Biochemist: The target is a PKD-like domain-containing protein from Chishuiella sp., possibly just one domain of it: MKYSKIVAVALGLSFLQSCSEDETTIQLYDSVKLNSSYSTKANVPTYIKPTILGFPVATYTWTDVTNGTSTVISPERNLVYTFMSTGSYKLRLAVQSEKTGETKIASTTVVVK

The starting binder is a nanobody, numbered sequentially along its chain: QVQLVESGGGLVQAGGSLRLSCAASGFTLSLGIVHWYRQAPGKEREWVAAIIVGIGYTHYADSVKGRFTISRDNAKNTVYLQMNSLKPEDTAVYYCNVLDLRADRDPENYWGQGTQVTVSA

In silico complex, binder last:
């Protein structure tokens, strides 16, 4: 199924507003967003919920790329992951459309105390 | 440079089997994700199956689940699609796609040229 992106403009319109010719598509594009950083503690689960627009059917891959490594840590849309050591970790989320192969990448730093 | 070569396509009768291969050069597949897609003439490209090669996580489109199996051979740097109980509606060009997740570069998609599968009634 083809999906579309919706961008809410600063007109106070609800996100659930239906499309019409008087109300053009407020969806702009596929996107994947993460905060620039997150803080968590070692040895407890970390939860990260990305903001994803579009991609109704997709493959998700979280990769730890700290220090130039490339280790897949989760295949799930939302990350649930426990870091065992304190430090600063760089993660990437890849979201790939199962329909088209289109891929969007987002990166973040996780500070583990 | 990354290259992908699909092979194993052909003509087969309904109910038969084929095994497709996606062999990679210039990239170690265990550092990426392999998808199989297919496209019949006049139709949109359809996703078939995926494997996250490094951890062996697989999943399948509903239309092929139970009939198709995606697998890997790390020694040959190759991913396979075993297609059983083939139906005429499985007729398509099958493509492999690799998402390169190496940390030292921006992730990139690579596509093979495709291999034709034709299933006769």
């Amino acid at each position: 199924m083809k999906y579309s992106k919706i961008v809410a403009v600063a007109l106070g319109l609800s996100f659930l507003q239906s499309c019409s010719e008087d109300e053009t598509t407020i969806q702009l594009y596929d996107s994947v967003k993460l905060n620039s950083s997150y803080s968590t503690k070692a040895n407890v689960p970390t939860y990260i919920k990305p903001t994803i627009l579009g991609f109704p059917v997709a493959t998700y891959t979280w990769t730890d790329v700290t220090n130039g490594t490339s280790t897949v840590i989760s295949p799930e849309r939302n990350l649930v992951y426990t870091f065992m050591s304190t430090g600063s970790y760089k993660l990437r989320l890849a979201v790939q459309s199962e329909k088209t192969g289109e891929t969007k990448i987002a990166s973040t730093t996780v500070v583990v105390k | 440079q990354v290259q992908l070569v699909e092979s194993g396509g052909g003509l087969v009768q309904a109910g038969g089997s084929l095994r497709l291969s996606c062999a990679a050069s210039g990239f170690t597949l265990s550092l990426g994700i392999v998808h199989w897609y297919r496209q019949a003439p006049g139709k949109e490209r359809e996703w078939v199956a995926a494997i996250i090669v490094g951890i062996g996580y697989t999943h399948y489109a509903d239309s092929v689940k139970g009939r198709f199996t995606i697998s890997r051979d790390n020694a040959k740097n190759t991913v396979y699609l075993q297609m059983n109980s083939l139906k005429p509606e499985d007729t398509a060009v099958y493509y492999c796609n690799v998402l390169d997740l190496r940390a030292d570069r921006d992730p990139e998609n690579y596509w093979g040229q495709g291999t034709q599968v034709t299933v006769s009634a």

Which site are we considering?

Structural biologist: A patch of target strands that includes Thr59, Thr61, Val72, Arg92, Gln96 and Thr103, with loop residues such as Ser70, Pro75 and Glu98. All structures here are predictions, and the binding outcomes come from assessing those modelled interfaces, not from measurement.

Biochemist: The starting nanobody is our working design. What does p.Tyr57Leu in CDR2 do?

Structural biologist: It is predicted to impair binding. Leucine gives up the aromatic ring and hydroxyl, but neither the starting design nor the variant docks convincingly, so I can't point to a lost contact.

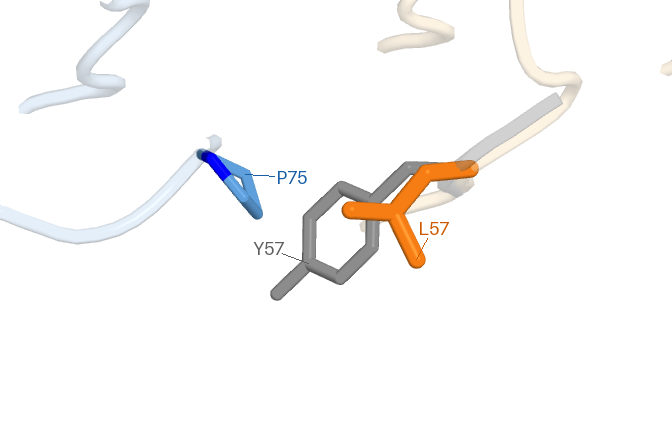
The p.Tyr57Leu mutation near target Pro75, with the old side chain gray, the new one orange and target residues blue. Throughout, dashed lines are the polar contacts of just the one model drawn; the text follows the consensus of the predictions, so the two can differ.

Biochemist: And p.Ile55Ser, in the same loop?

Structural biologist: This is predicted to diminish binding. A branched hydrophobic side chain becomes small and polar. Less nonpolar surface could matter, though the binder's placement is uncertain with either residue.

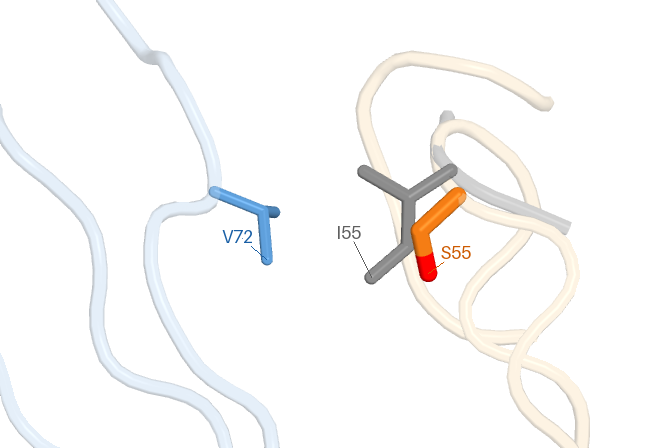
The p.Ile55Ser mutation beside target Val72.

Biochemist: What about p.His35Leu in CDR1?

Structural biologist: That variant is predicted to impair binding. Histidine can donate and accept hydrogen bonds, which leucine's side chain cannot, but there is no reliable pose to show whether that is the cause.

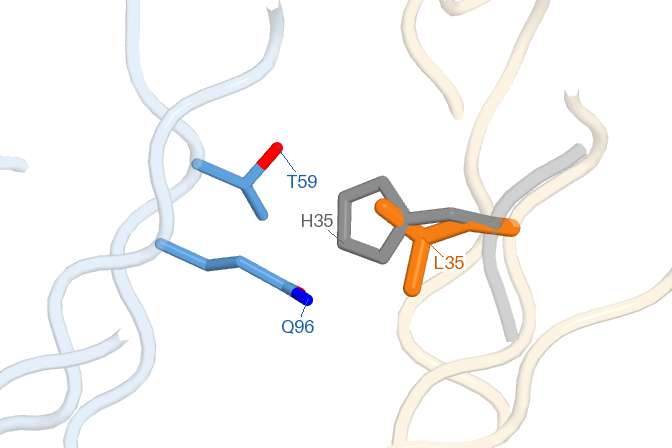
The p.His35Leu mutation with target Thr59 and Gln96.

Biochemist: In CDR3, how does p.Ala103Asp fare?

Structural biologist: It is predicted to diminish binding. A methyl group gives way to a charged side chain that is costly to bury. With both poses in doubt, that is only a possible explanation.

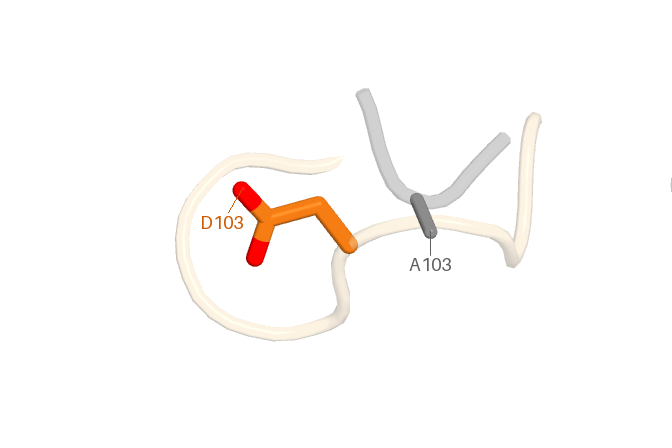
The p.Ala103Asp mutation, with the old binder laid onto the new pose and no target residue close enough to draw.

Biochemist: Next door, what happens with p.Arg102Tyr?

Structural biologist: Trading that flexible, positively charged side chain for an aromatic ring is predicted to impair binding. Neither model settles on the target well enough to say why.

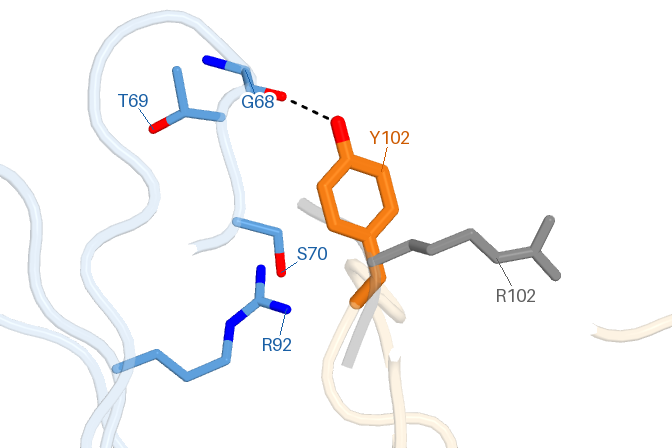
The p.Arg102Tyr mutation with target Gly68, Thr69, Ser70 and Arg92.

Biochemist: How about p.Ile52Leu in CDR2?

Structural biologist: It is predicted to diminish binding. These residues are isomers that branch at different points, so shape may matter here, although the docking remains too uncertain to check.

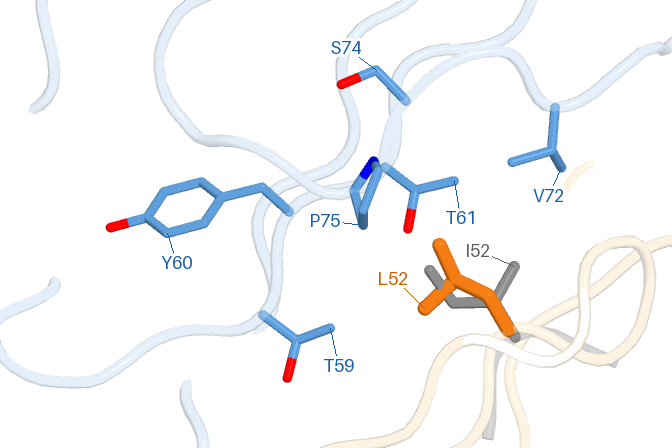
The p.Ile52Leu mutation amid target residues including Thr59, Thr61, Val72 and Pro75.

Biochemist: What does p.Asp106Glu do in CDR3?

Structural biologist: It is predicted to leave binding about the same. The side chain lengthens and keeps its negative charge, and there is still no trustworthy pose. Aspartate stays.

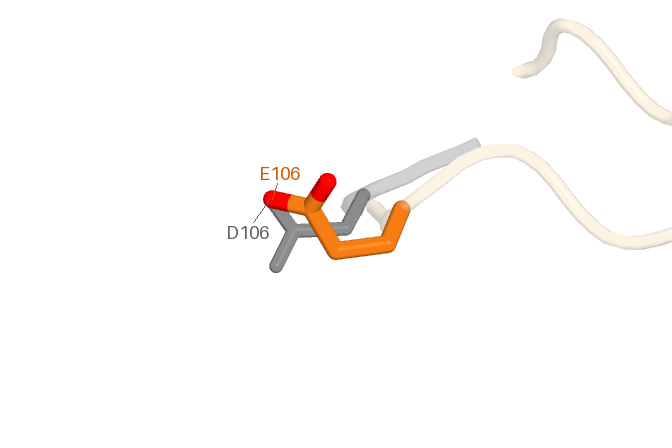
The p.Asp106Glu mutation, with no target residue within drawing range.

Biochemist: And p.Asn109Gly, farther along that loop?

Structural biologist: That mutation is predicted to impair binding. Glycine removes an amide and loosens the backbone, and the ambiguous poses can't tell us which change counts.

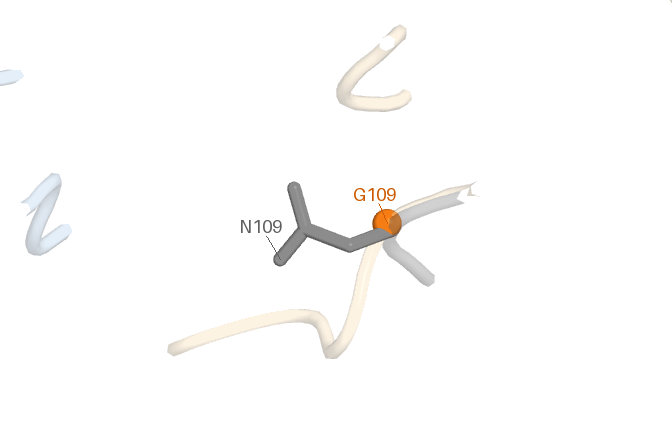
The p.Asn109Gly mutation, with the old binder overlaid on the new pose and no target residue near enough to show.

Biochemist: What comes of p.Leu101Thr, also in CDR3?

Structural biologist: It is predicted to diminish binding. Threonine is shorter and more polar, so it might pack less well, but neither version has a dependable pose. The working design is still the starting sequence.

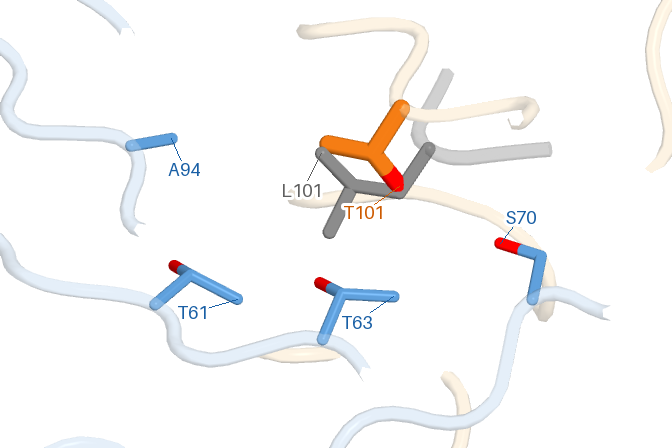
The p.Leu101Thr mutation with target Thr61, Thr63, Ser70 and Ala94.

Biochemist: Back at binder position 106, what about p.Asp106Asn?

Structural biologist: This is predicted to improve binding, and it enters the working design. The earlier pose was uncertain, and Asn106 makes no consistent contact with the target. Since glutamate changed little, removing the negative charge may be what helps, perhaps indirectly through the conformation of CDR3.

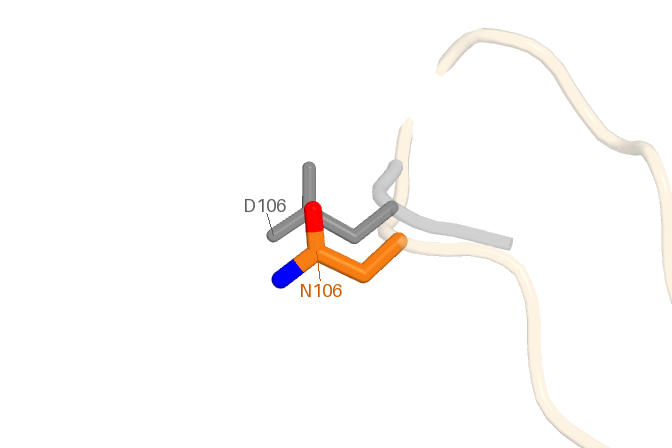
The p.Asp106Asn mutation, with no target residue close enough to draw.

Biochemist: On that background, what does p.Ile55Asp do?

Structural biologist: It is predicted to impair binding severely. In the working design, binder Ile55 rests against target Val72, whereas the aspartate variant has no convincing pose at all. A carboxylate is a poor partner for valine. Serine also fared worse here, so I infer that this position needs hydrophobic bulk, and isoleucine stays.

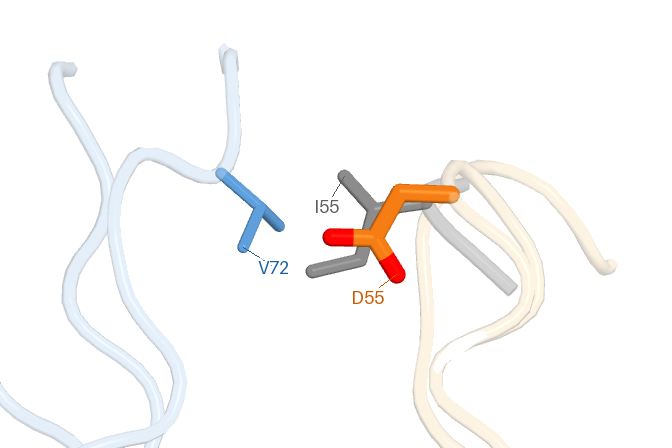
The p.Ile55Asp mutation beside target Val72, with the variant laid onto the earlier design's pose.

Biochemist: And p.Ile33Val in CDR1?

Structural biologist: It is predicted to boost binding substantially. Valine lies against target Thr61, as isoleucine did, while the backbone of binder Arg105 gains a hydrogen bond to target Arg92. Trimming a methyl group may let the surfaces settle together more comfortably. Val33 joins Asn106 in the working design.

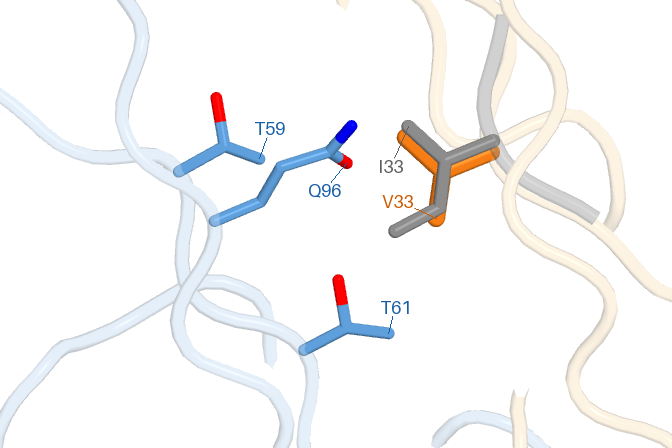
The p.Ile33Val mutation with target Thr59, Thr61 and Gln96.

Biochemist: How does p.Leu99Asn in CDR3 compare?

Structural biologist: It is predicted to diminish binding. Leucine packs against target Thr103. Asparagine keeps that contact, adds a hydrogen bond to it and also touches target Gln96. Binder Leu101 and Pro107 gain packing with target Ala94 and Thr103, respectively.

Biochemist: What is lost?

Structural biologist: Binder Val33 leaves target Thr61, the backbone of binder Leu101 loses its hydrogen bond to target Ser70, and binder Ala103 leaves target Gly68. The local gains seem to come with a shift that costs more elsewhere, so Leu99 remains.

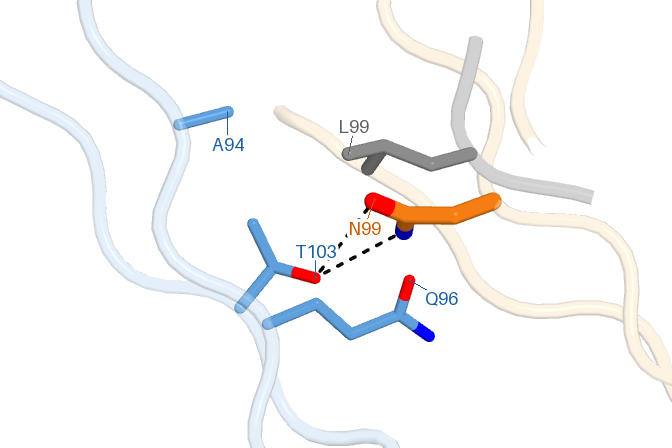
The p.Leu99Asn mutation with target Ala94, Gln96 and Thr103.

Biochemist: What about p.Ala50Ser in CDR2?

Structural biologist: That one is predicted to impair binding. Either residue only grazes target Thr59, but with serine, binder His59 loses its hydrogen bond to that threonine. The added hydroxyl may disturb its neighbour without finding a useful partner. Alanine is kept.

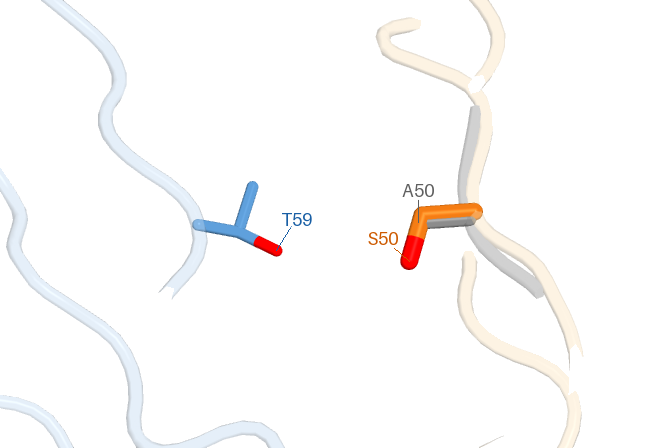
The p.Ala50Ser mutation near target Thr59.

Biochemist: Returning to binder position 33, what does p.Val33Asn do?

Structural biologist: It is predicted to improve binding. Where valine packed against target Thr61, asparagine forms a hydrogen bond to it, and binder His35 gains one to target Thr59. Some contacts go: binder Ile52 with target Thr61, binder Pro107 with target Arg92, and the hydrogen bond from binder Asn109 to target Thr103.

Threonine offers a hydroxyl as well as a methyl group. Taking isoleucine, valine and asparagine together, I infer that a compact side chain suits this spot, especially one that can pair with the hydroxyl. The working design now carries Asn33 and Asn106.

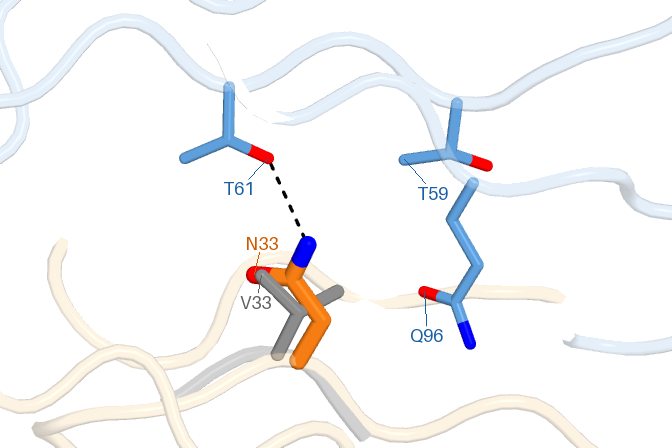
The p.Val33Asn mutation with target Thr59, Thr61 and Gln96.

Biochemist: And p.Asn97Arg in CDR3?

Structural biologist: It is predicted to diminish binding sharply. Asn97 hydrogen bonds to target Gln96, while the longer arginine instead reaches target Gly101, packing against it and bonding to its backbone. Binder Tyr37 loses its own hydrogen bond to that backbone, binder His35 loses its bond to target Thr59, and binder Ala103 leaves target Val65.

Binder Asp104 gains packing and a salt bridge with target Arg92, and binder Ile52 touches target Thr61 again, but these don't compensate. Arginine probably disrupts a polar network that the short amide fits into. Asn97 stays.

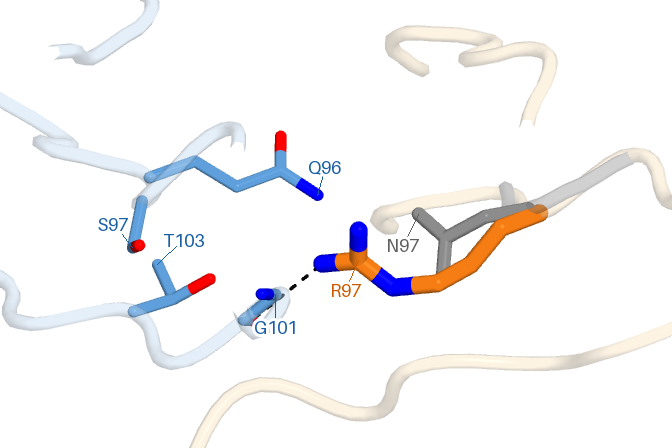
The p.Asn97Arg mutation with target Gln96, Ser97, Gly101 and Thr103.

Biochemist: What does p.Arg102Tyr do in the current working design?

Structural biologist: Here too it is predicted to impair binding. Arginine just brushes target Ser70 and Arg92, and tyrosine does the same while also skimming target Gly68. Binder Ile52 regains target Thr61, but the hydrogen bond between binder His35 and target Thr59 disappears. The effect may be indirect, since such faint contacts at position 102 explain little. Arginine is retained.

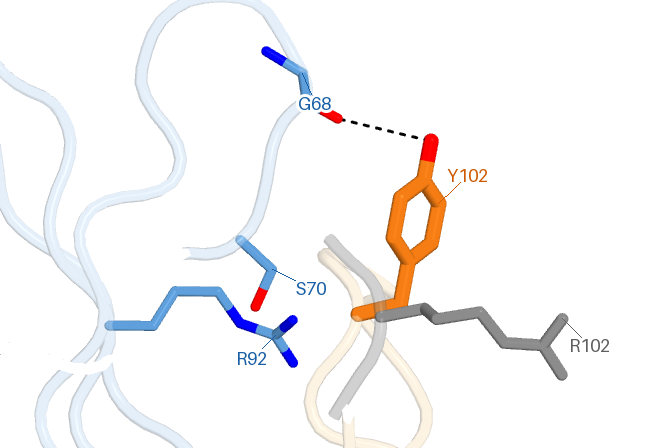
The p.Arg102Tyr mutation with target Gly68, Ser70 and Arg92.

Biochemist: Which design comes out best overall?

Structural biologist: The one carrying p.Ile33Asn + p.Asp106Asn relative to the start. Together they are predicted to improve binding greatly, and the interface is now modelled with confidence. Its sequence is: QVQLVESGGGLVQAGGSLRLSCAASGFTLSLGNVHWYRQAPGKEREWVAAIIVGIGYTHYADSVKGRFTISRDNAKNTVYLQMNSLKPEDTAVYYCNVLDLRADRNPENYWGQGTQVTVSA

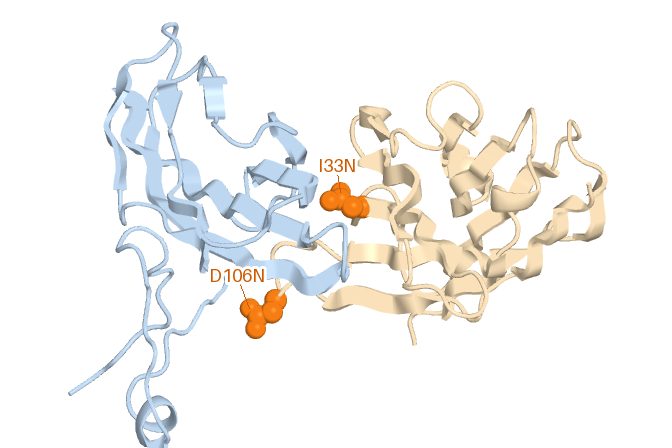
The whole final complex, with the target pale blue, the binder pale orange and the side chains that differ from the start as orange spheres.

Biochemist: So what does this target want from a binder?

Structural biologist: The predictions favor compact hydrogen-bonding side chains over its polar strand residues. Binder Asn33 pairs with target Thr61, His35 with Thr59 and Gln96, Asn97 with Gln96, and Asn109 with Gln96 and the Gly101 backbone. Binder His59 bonds to target Thr59 and Glu98. From the framework, Tyr37 bonds to the target's loop backbone around Glu98 and Trp47 packs against that glutamate, though neither was varied.

They also favor nonpolar packing around those bonds. Binder Ile52, Ile55 and Tyr57 cover the patch formed by target Val72 and Pro75. In CDR3, binder Leu99 meets target Gln96 and Thr103, Leu101 meets Thr61, Ala103 meets Val65, and Pro107 meets Ile105, while the binder's Arg105 backbone bonds to target Arg92. Neutral asparagine is preferred at binder position 106, even without direct contact.

Biochemist: And what should we avoid?

Structural biologist: The models disfavor polar replacements at binder positions 50, 55, 99, 101 and 103, especially aspartate at 55, as well as arginine at 97 and tyrosine at 102. The evidence at 101 and 103 comes only from uncertain poses. A new hydrogen bond or salt bridge seems worth having only when the surrounding network survives it.